Target, a DUF7668 domain-containing protein from Alphaproteobacteria: MLTTDVETTIRRIIVAVSMGDYRSAFAEVGQSRCSAEDLSRAISDYGRAFSAPPFDDWDVVAVGNEVGREWSVRAPLWSQSEGGRSDLELRLTVVEVDGATSIELDDILVA

Starting binder, a 112-residue nanobody: EVQLVESGGGLVQAGGSLRLSCVASGITISNHLLAWYRQPPGNERDWVATIFGDMIYYADSVKGRFTVSRDNAKNTLYLQMNSLEPEDTATYYCWDDDLRIWGQGTLVTVSS

Modelled complex:
Amino acid sequence: MLTTDVETTIRRIIVAVSMGDYRSAFAEVGQSRCSAEDLSRAISDYGRAFSAPPFDDWDVVAVGNEVGREWSVRAPLWSQSEGGRSDLELRLTVVEVDGATSIELDDILVA
Amino acid sequence: EVQLVESGGGLVQAGGSLRLSCVASGITISNHLLAWYRQPPGNERDWVATIFGDMIYYADSVKGRFTVSRDNAKNTLYLQMNSLEPEDTATYYCWDDDLRIWGQGTLVTVSS
């Protein structure tokens, strides 16, 4: 189960990527399998303008492993022109080791 | 008790300016993700702007006309609105994403 601090960090990553501020997004993660170019290309190819997510439910799904130390996270981007959730999403991994948490940005893709 | 209280709304003619304030009490908001939203009459709340540290983002409809800022010493979030248009008429709300709370809103009416 993800802590509130980790959820807040994930929400900050979503906002930064949505706004094309990849430098700020990378500052929030421990490592990334995606470059800024990868993110920019995926967003450009999707062809929609993104916005900050809605204030309430960002539809972030986190599934933990059996021992509760690793979570696979799916985080959709949001588009005001679509009136809601887009099909483009971030994939992240959260790992907790000895009370320390790290976030890895794994991918951006159409789900 | 933790609260956000907006102020600074009012009636202004098109082309005018207003500065909105959102004062937080009961907690320090300096490291929080904060946002302004607005709700035009009869419509849903729309995102206006977000600030977190040095990250500042605006909706396309307000970019270049609105500026968000923060005064940590006063625990206050601001929205400077310039070149106001009738379409900017709405109740403006501040939102603290870390706490998941709204202010009560302040009404801005822009007349032509």
């Amino acid at each position: 189960m993800l802590t509130t601090d980790v959820e807040t960090t994930i929400r900050r990553i979503i906002v930064a990527v949505s706004m094309g501020d990849y430098r700020s997004a990378f500052a929030e993660v421990g490592q990334s399998r995606c470059s800024a170019e990868d993110l920019s290309r995926a967003i450009s190819d999707y062809g929609r303008a993104f916005s900050a997510p809605p204030f309430d439910d960002w539809d972030v799904v986190a599934v933990g492993n059996e021992v509760g130390r690793e979570w696979s996270v799916r985080a959709p981007l949001w588009s005001q022109s679509e009136g809601g959730r887009s099909d483009l999403e971030l994939r992240l991994t959260v790992v907790e080791v000895d009370g320390a948490t790290s976030i890895e940005l794994d991918d951006i893709l159409v789900a | 008790e933790v609260q956000l209280v907006e102020s600074g709304g009012g009636l202004v003619q098109a082309g005018g300016s207003l500065r909105l304030s959102c004062v937080a009490s009961g907690i320090t908001i300096s490291n929080h993700l904060l946002a302004w939203y607005r709700q035009p009459p009869g419509n849903e709340r729309d995102w206006v702007a977000t600030i977190f540290g040095d990250m500042i983002y605006y909706a396309d409809s307000v970019k270049g006309r609105f500026t968000v800022s923060r005064d940590n010493a006063k625990n206050t979030l601001y929205l400077q609105m310039n070149s106001l248009e009738p379409e900017d008429t709405a109740t403006y709300y501040c939102w603290d994403d870390d706490l998941r709370i709204w202010g009560q809103g302040t009404l801005v009416t822009v007349s032509s």

The site comprised a helical target surface bearing R11, R12, V15 and M19, and nearby loops bearing D21 and S51 to F55. The nanobody met the helical surface mainly with its CDRs, while its framework residues Y37, W47 and W102 lay against the loop from S51 to F55. All structures and outcomes were computational predictions, and no binding was measured. Numbering is sequential along each chain rather than by an antibody scheme. Each edit was made to the incumbent, the best binder at that point.

## Variant 1: D97R

Binder D97, in CDR3, formed a salt bridge with target R11. D97R was a predicted loss for binding and was discarded. The variant could not be placed reliably on the target, plausibly because a charge attraction had become a repulsion.

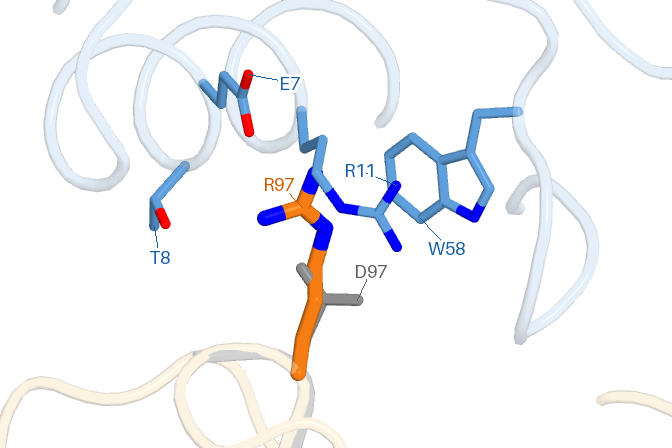
D97R overlaid on the incumbent's pose near target T8 and R11, with the old side chain gray, the new one orange and target residues blue. Throughout, dashed lines are the polar contacts of just the one model drawn; the text follows the consensus of the predictions, so the two can differ.

## Variant 2: L33M

Binder L33, in CDR1, rested against target R12. For predicted binding, L33M was beneficial, and it was carried forward. Methionine touched both R11 and R12, and binder D97 gained packing against R11, although binder N31 and D98 lost their polar links to R12. The longer, flexible side chain probably fitted better along the arginines' aliphatic stems.

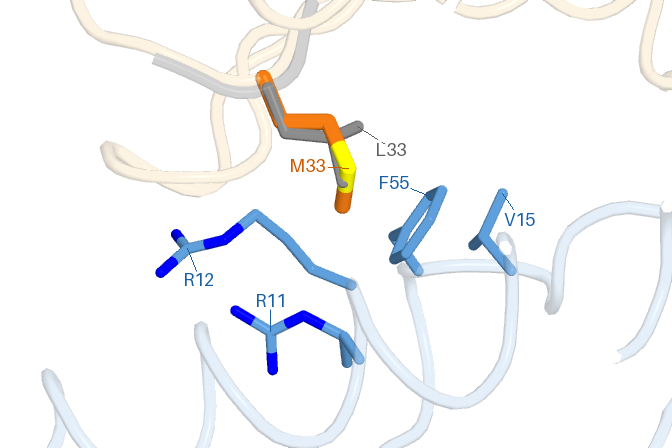
L33M beside target R11, R12, V15 and F55.

## Variant 3: T50P

Binder T50, in CDR2, only grazed target A52. The T50P variant performed worse than the incumbent in the prediction and was dropped. Its binding mode was uncertain. Proline lacks a backbone NH and may have disturbed the strand leading into the loop.

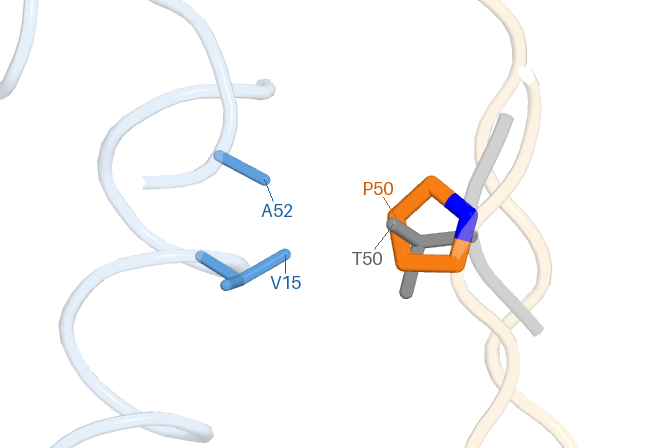
T50P beside target V15 and A52.

## Variant 4: Y57R

Binder Y57, in CDR2, lay against target V15, A16, M19 and D21 and hydrogen-bonded to D21. Relative to the incumbent, Y57R was predicted to bind far more weakly and was rejected. No dependable pose emerged. Arginine could in principle pair with D21, but presumably could not replace the ring on this largely nonpolar patch.

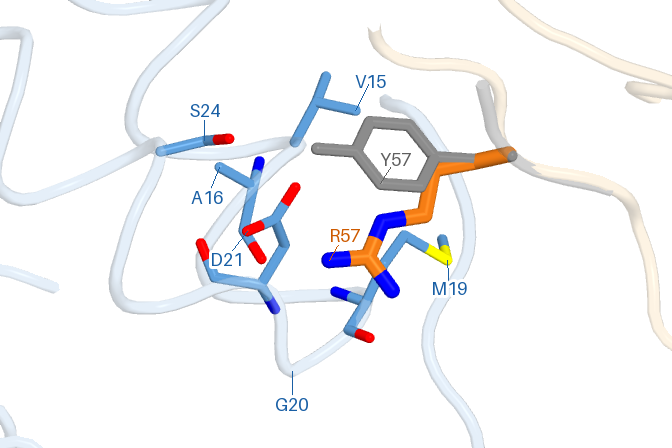
Y57R overlaid on the incumbent's pose near target V15, A16, M19 and D21.

## Variant 5: F52P

Binder F52, in CDR2, packed against target R12. Predicted binding improved after F52P, which joined L33M in the incumbent. Proline kept the packing and added a backbone hydrogen bond to R12. Binder M33 and D97 also engaged target T8, the latter through hydrogen bonds, while binder M55 left target S24. The compact, rigid residue may have presented the loop backbone more favorably to R12.

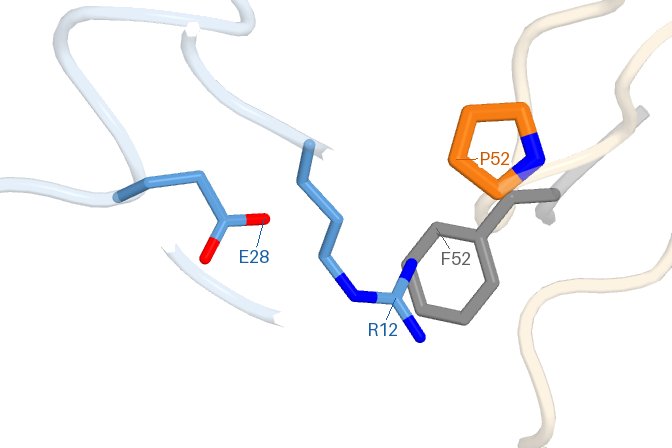
F52P beside target R12 and E28.

## Variant 6: D97E

Binder D97 now hydrogen-bonded to target T8, besides packing and pairing with R11. D97E counted as a predicted setback and was not kept. Glutamate preserved the R11 interactions but not the bonds to T8, and binder M33 and P52 lost packing on T8 and R12, respectively. The extra methylene probably spoiled a close fit, despite the conserved charge.

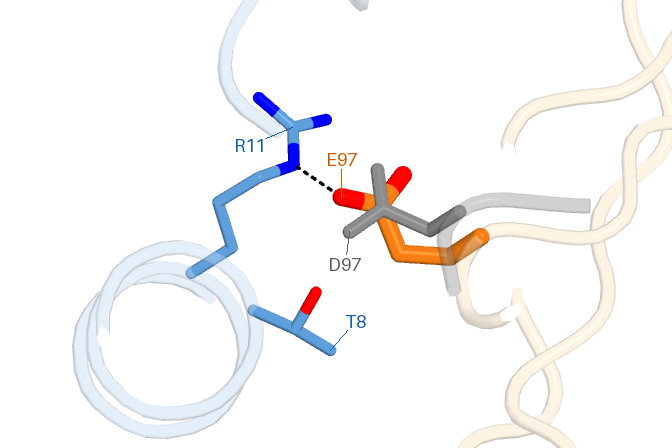
D97E beside target T8 and R11.

## Variant 7: D97N

The next edit replaced the same aspartate, which linked target T8 and R11, with its neutral amide. D97N was harmful to modelled binding and was set aside. Asparagine hydrogen-bonded to R11 but lost the salt bridge and the T8 bonds. Binder M33 moved from target T8 to V15, and binder Y57 and W95 lost target A16 and F55, respectively. Similar shape alone evidently did not sustain aspartate's arrangement.

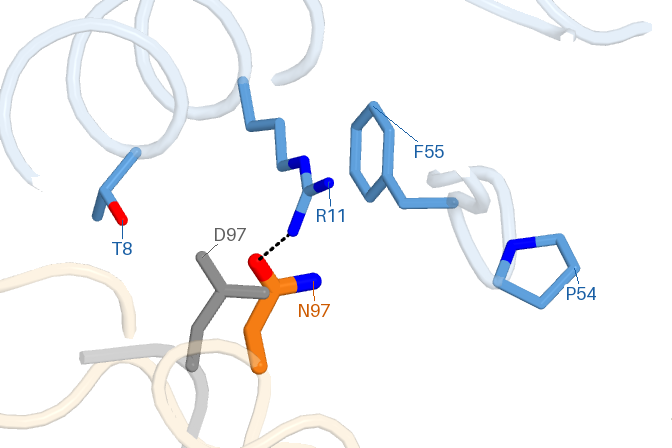
D97N beside target T8, R11, P54 and F55.

## Variant 8: D97T

Threonine was then substituted for binder D97, the partner of target T8 and R11. The D97T variant was computed to perform on par with the incumbent, which stayed in place. The pose shifted: threonine packed against target F55, binder W95 moved from F55 to target P54 and D56, and binder M33 traded T8 for V15. These contacts may have offset the lost interactions with T8 and R11 and binder P52's lost bond to R12, suggesting that the charge was dispensable in another pose.

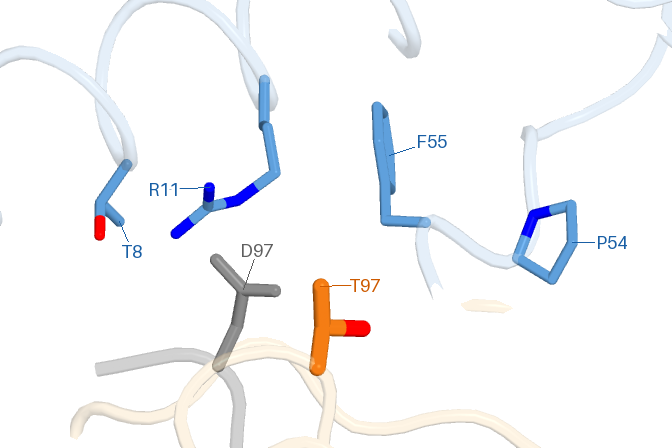
D97T beside target T8, R11, P54 and F55.

## Variant 9: T50Y

Binder T50, in marginal contact with target A52, was enlarged to tyrosine. Against the incumbent, T50Y gave weaker predicted binding and was discarded. Tyrosine hydrogen-bonded to target R11 and packed against V15 and A52, but binder P52 lost packing on R12, Y57 lost A16, and D97 lost a hydrogen bond to T8. The ring seemingly made its contacts at its neighbors' expense.

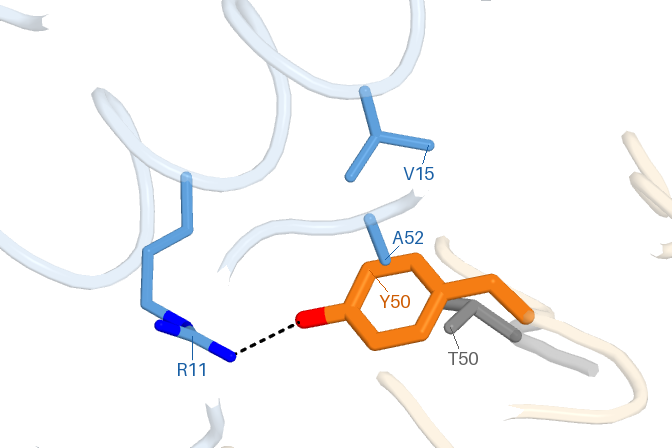
T50Y beside target R11, V15 and A52.

## Variant 10: Y57H

Binder Y57, which covered target V15, A16 and M19 and bonded to D21, was changed to histidine. Predicted binding fell sharply after Y57H, and tyrosine was retained. The complex was not confidently resolved. The smaller, more polar ring probably could not both cover the patch and reach D21.

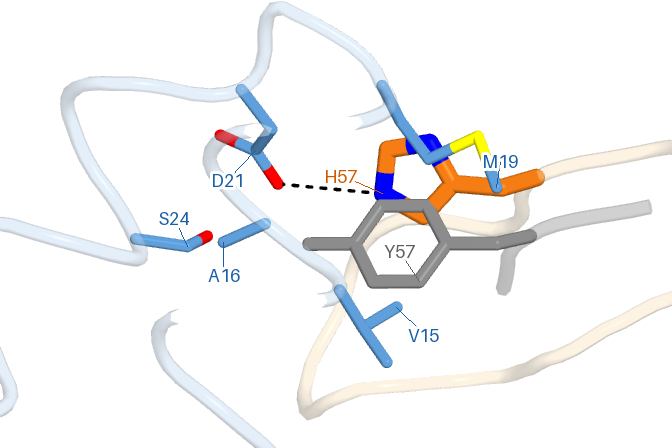
Y57H beside target V15, A16, M19 and D21.

## Variant 11: R100E

Binder R100, in CDR3, touched target T4 and formed a salt bridge with E7. R100E came out behind in predicted binding and was dropped. Glutamate merely brushed R11, and binder M33 and D97 lost their hold on T8, though M33 gained target W58. Losing the E7 pairing may have loosened this end of the interface.

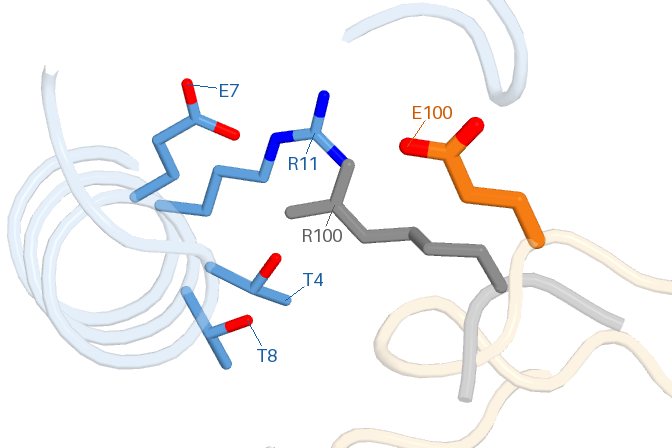
R100E beside target T4, E7, T8 and R11.

## Variant 12: R100A

The same binder arginine, in contact with target T4 and E7, was truncated to alanine. R100A was detrimental to predicted binding and was not adopted. Alanine made no persistent target contact, and binder M33 lost T8. Since a neutral residue also fell short, arginine's own interactions probably mattered, beyond any repulsion from glutamate.

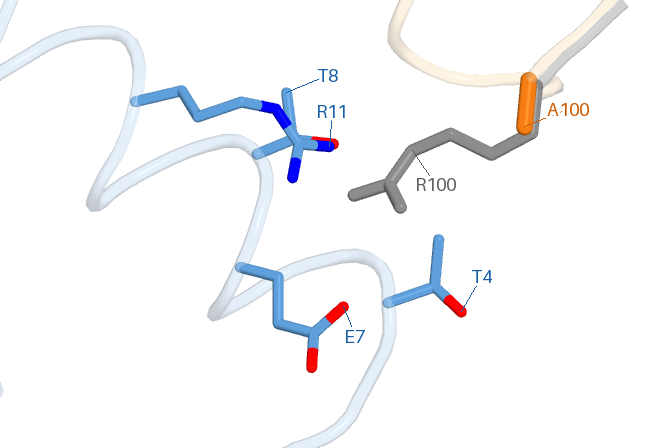
R100A beside target T4, E7, T8 and R11.

## Variant 13: Y57S

Serine replaced binder Y57, which spanned target V15, A16, M19 and D21. The Y57S variant performed far worse than the incumbent in the model and was rejected. Again there was no trustworthy pose. Together, the substitutions here suggested that charge, a smaller ring or a hydroxyl alone could not match tyrosine's surface and reach.

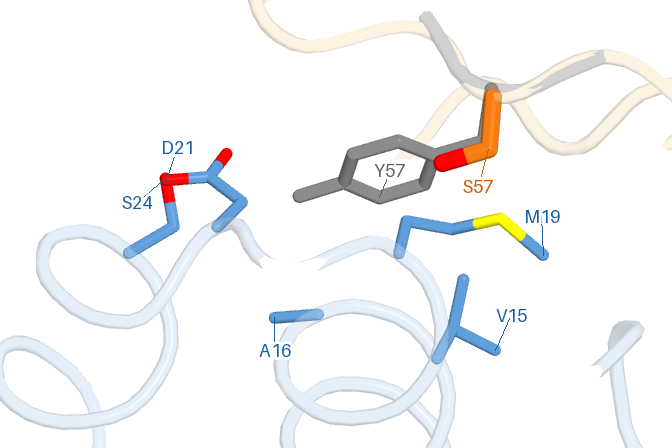
Y57S overlaid on the incumbent's pose near target V15, A16, M19 and D21.

## Variant 14: G53D

Binder G53, in CDR2, lay at the fringe of target R12. Compared with the incumbent, G53D was predicted to bind more strongly and was carried forward. Aspartate also only grazed R12, so the contacts did not explain the gain. Longer-range attraction to the arginine was one possibility.

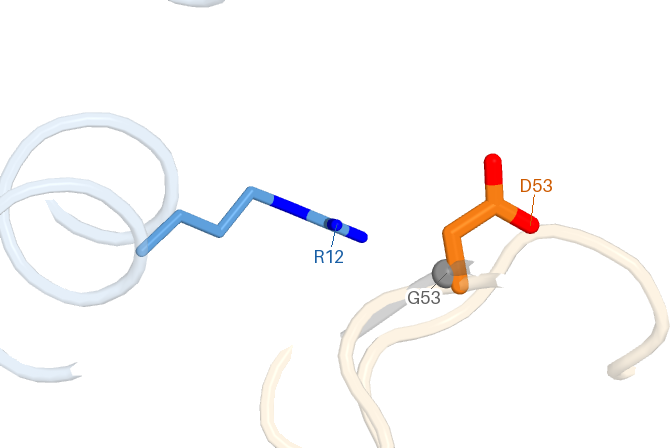
G53D beside target R12.

## Variant 15: P52F

Binder P52, whose backbone hydrogen-bonded to target R12, was reverted to phenylalanine. Predicted binding was greatly reduced after P52F, so proline stayed. Phenylalanine packed against R12 and binder M55 regained target S24, but the backbone bonds to R12 were lost from both position 52 and binder N31, which had recovered its bond in the incumbent. Backbone geometry appeared to matter more here than aromatic bulk.

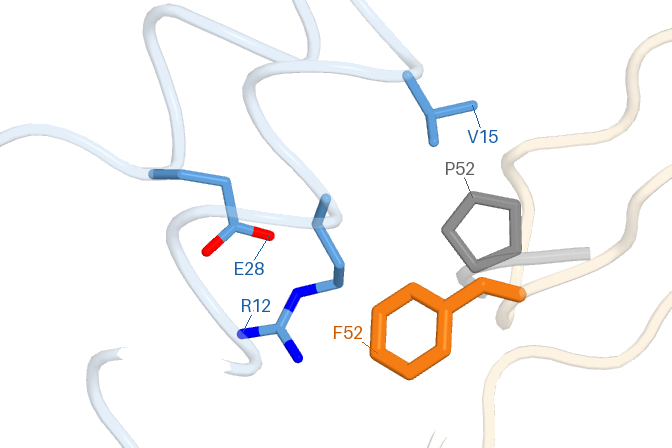
P52F beside target R12, V15 and E28.

## Variant 16: M33A

Binder M33 lay against target R11 and R12. M33A was a large predicted loss for binding and was discarded. No convincing pose was obtained. A methyl group was probably too short to reach the arginine stems, consistent with the order of methionine, then leucine, then alanine.

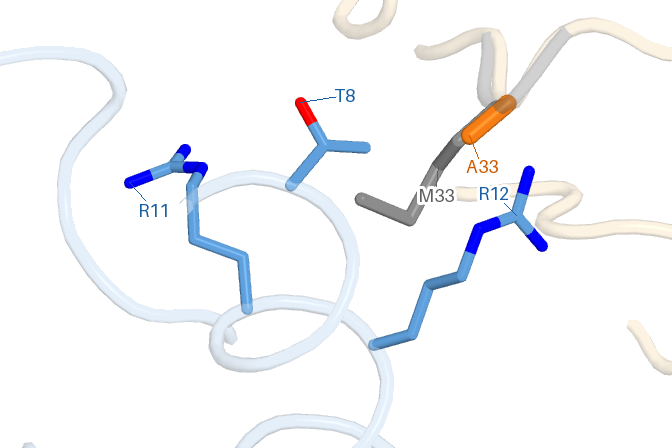
M33A overlaid on the incumbent's pose near target T8, R11 and R12.

## Variant 17: D98V

Binder D98, in CDR3, was again forming a salt bridge with target R12. For predicted binding, D98V was unfavorable, and aspartate was kept. Valine made only a glancing contact with target T4, and binder N31 and P52 lost their backbone bonds to R12. The carboxylate may have held R12 in position for these partners.

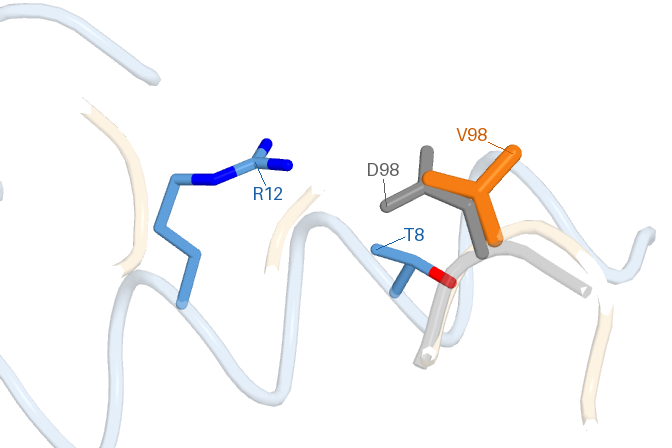
D98V beside target T8 and R12.

## Variant 18: I56T

Binder I56, in CDR2, had no consistent contact with the target. The I56T variant outperformed the incumbent in the prediction and replaced it. Threonine likewise stayed clear of the target, and binder D97 lost a hydrogen bond to T8. The contacts left the gain unexplained, although a more polar residue might have suited the loop.

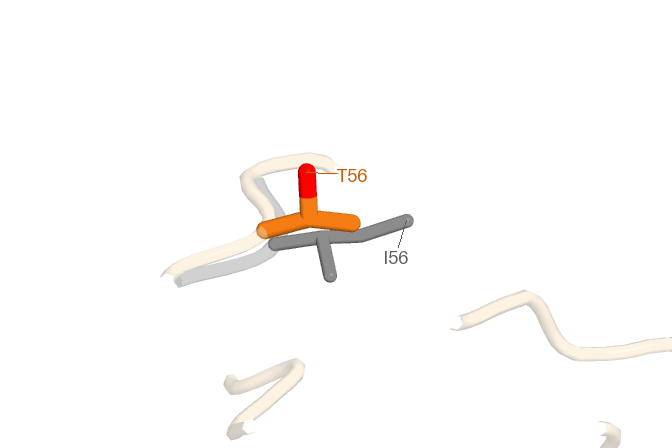
I56T, with no target residue close enough to be drawn.

## Final design and requirements of the site

The best design, L33M/F52P/G53D/I56T, was predicted to bind far better than the starting nanobody, with a confidently modelled interface.

Final sequence: EVQLVESGGGLVQAGGSLRLSCVASGITISNHMLAWYRQPPGNERDWVATIPDDMTYYADSVKGRFTVSRDNAKNTLYLQMNSLEPEDTATYYCWDDDLRIWGQGTLVTVSS

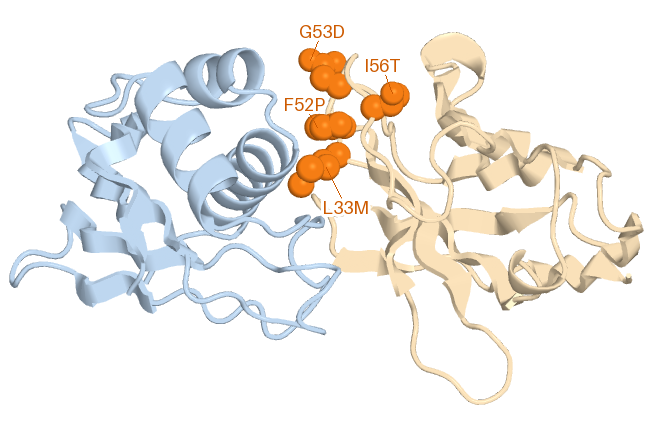
The whole final complex, with the target pale blue, the binder pale orange and side chains differing from the start as orange spheres.

The predictions favored a binder organized around target R11 and R12. This meant a long, flexible nonpolar residue at binder position 33, proline at 52, and aspartates at 97 and 98, with backbone bonds from binder N31 and P52 to R12. Threonine at 97 was comparable, but in a shifted pose. Tyrosine at binder position 57 was strongly preferred over the target's V15, A16, M19 and D21 patch, and arginine at 100 suited target E7 despite lying near R11.

Binder D53 and T56 were favored for reasons the contacts did not reveal. Binder Y37, W95 and W102 packed against target F55, and W47 against M19, S51 and A52, but these positions were never varied.

The predictions argued against replacing binder Y57, truncating M33 or restoring F52. They also disfavored proline or a bulky ring at 50, arginine, glutamate or asparagine at 97, and removal of the native charges at 98 and 100.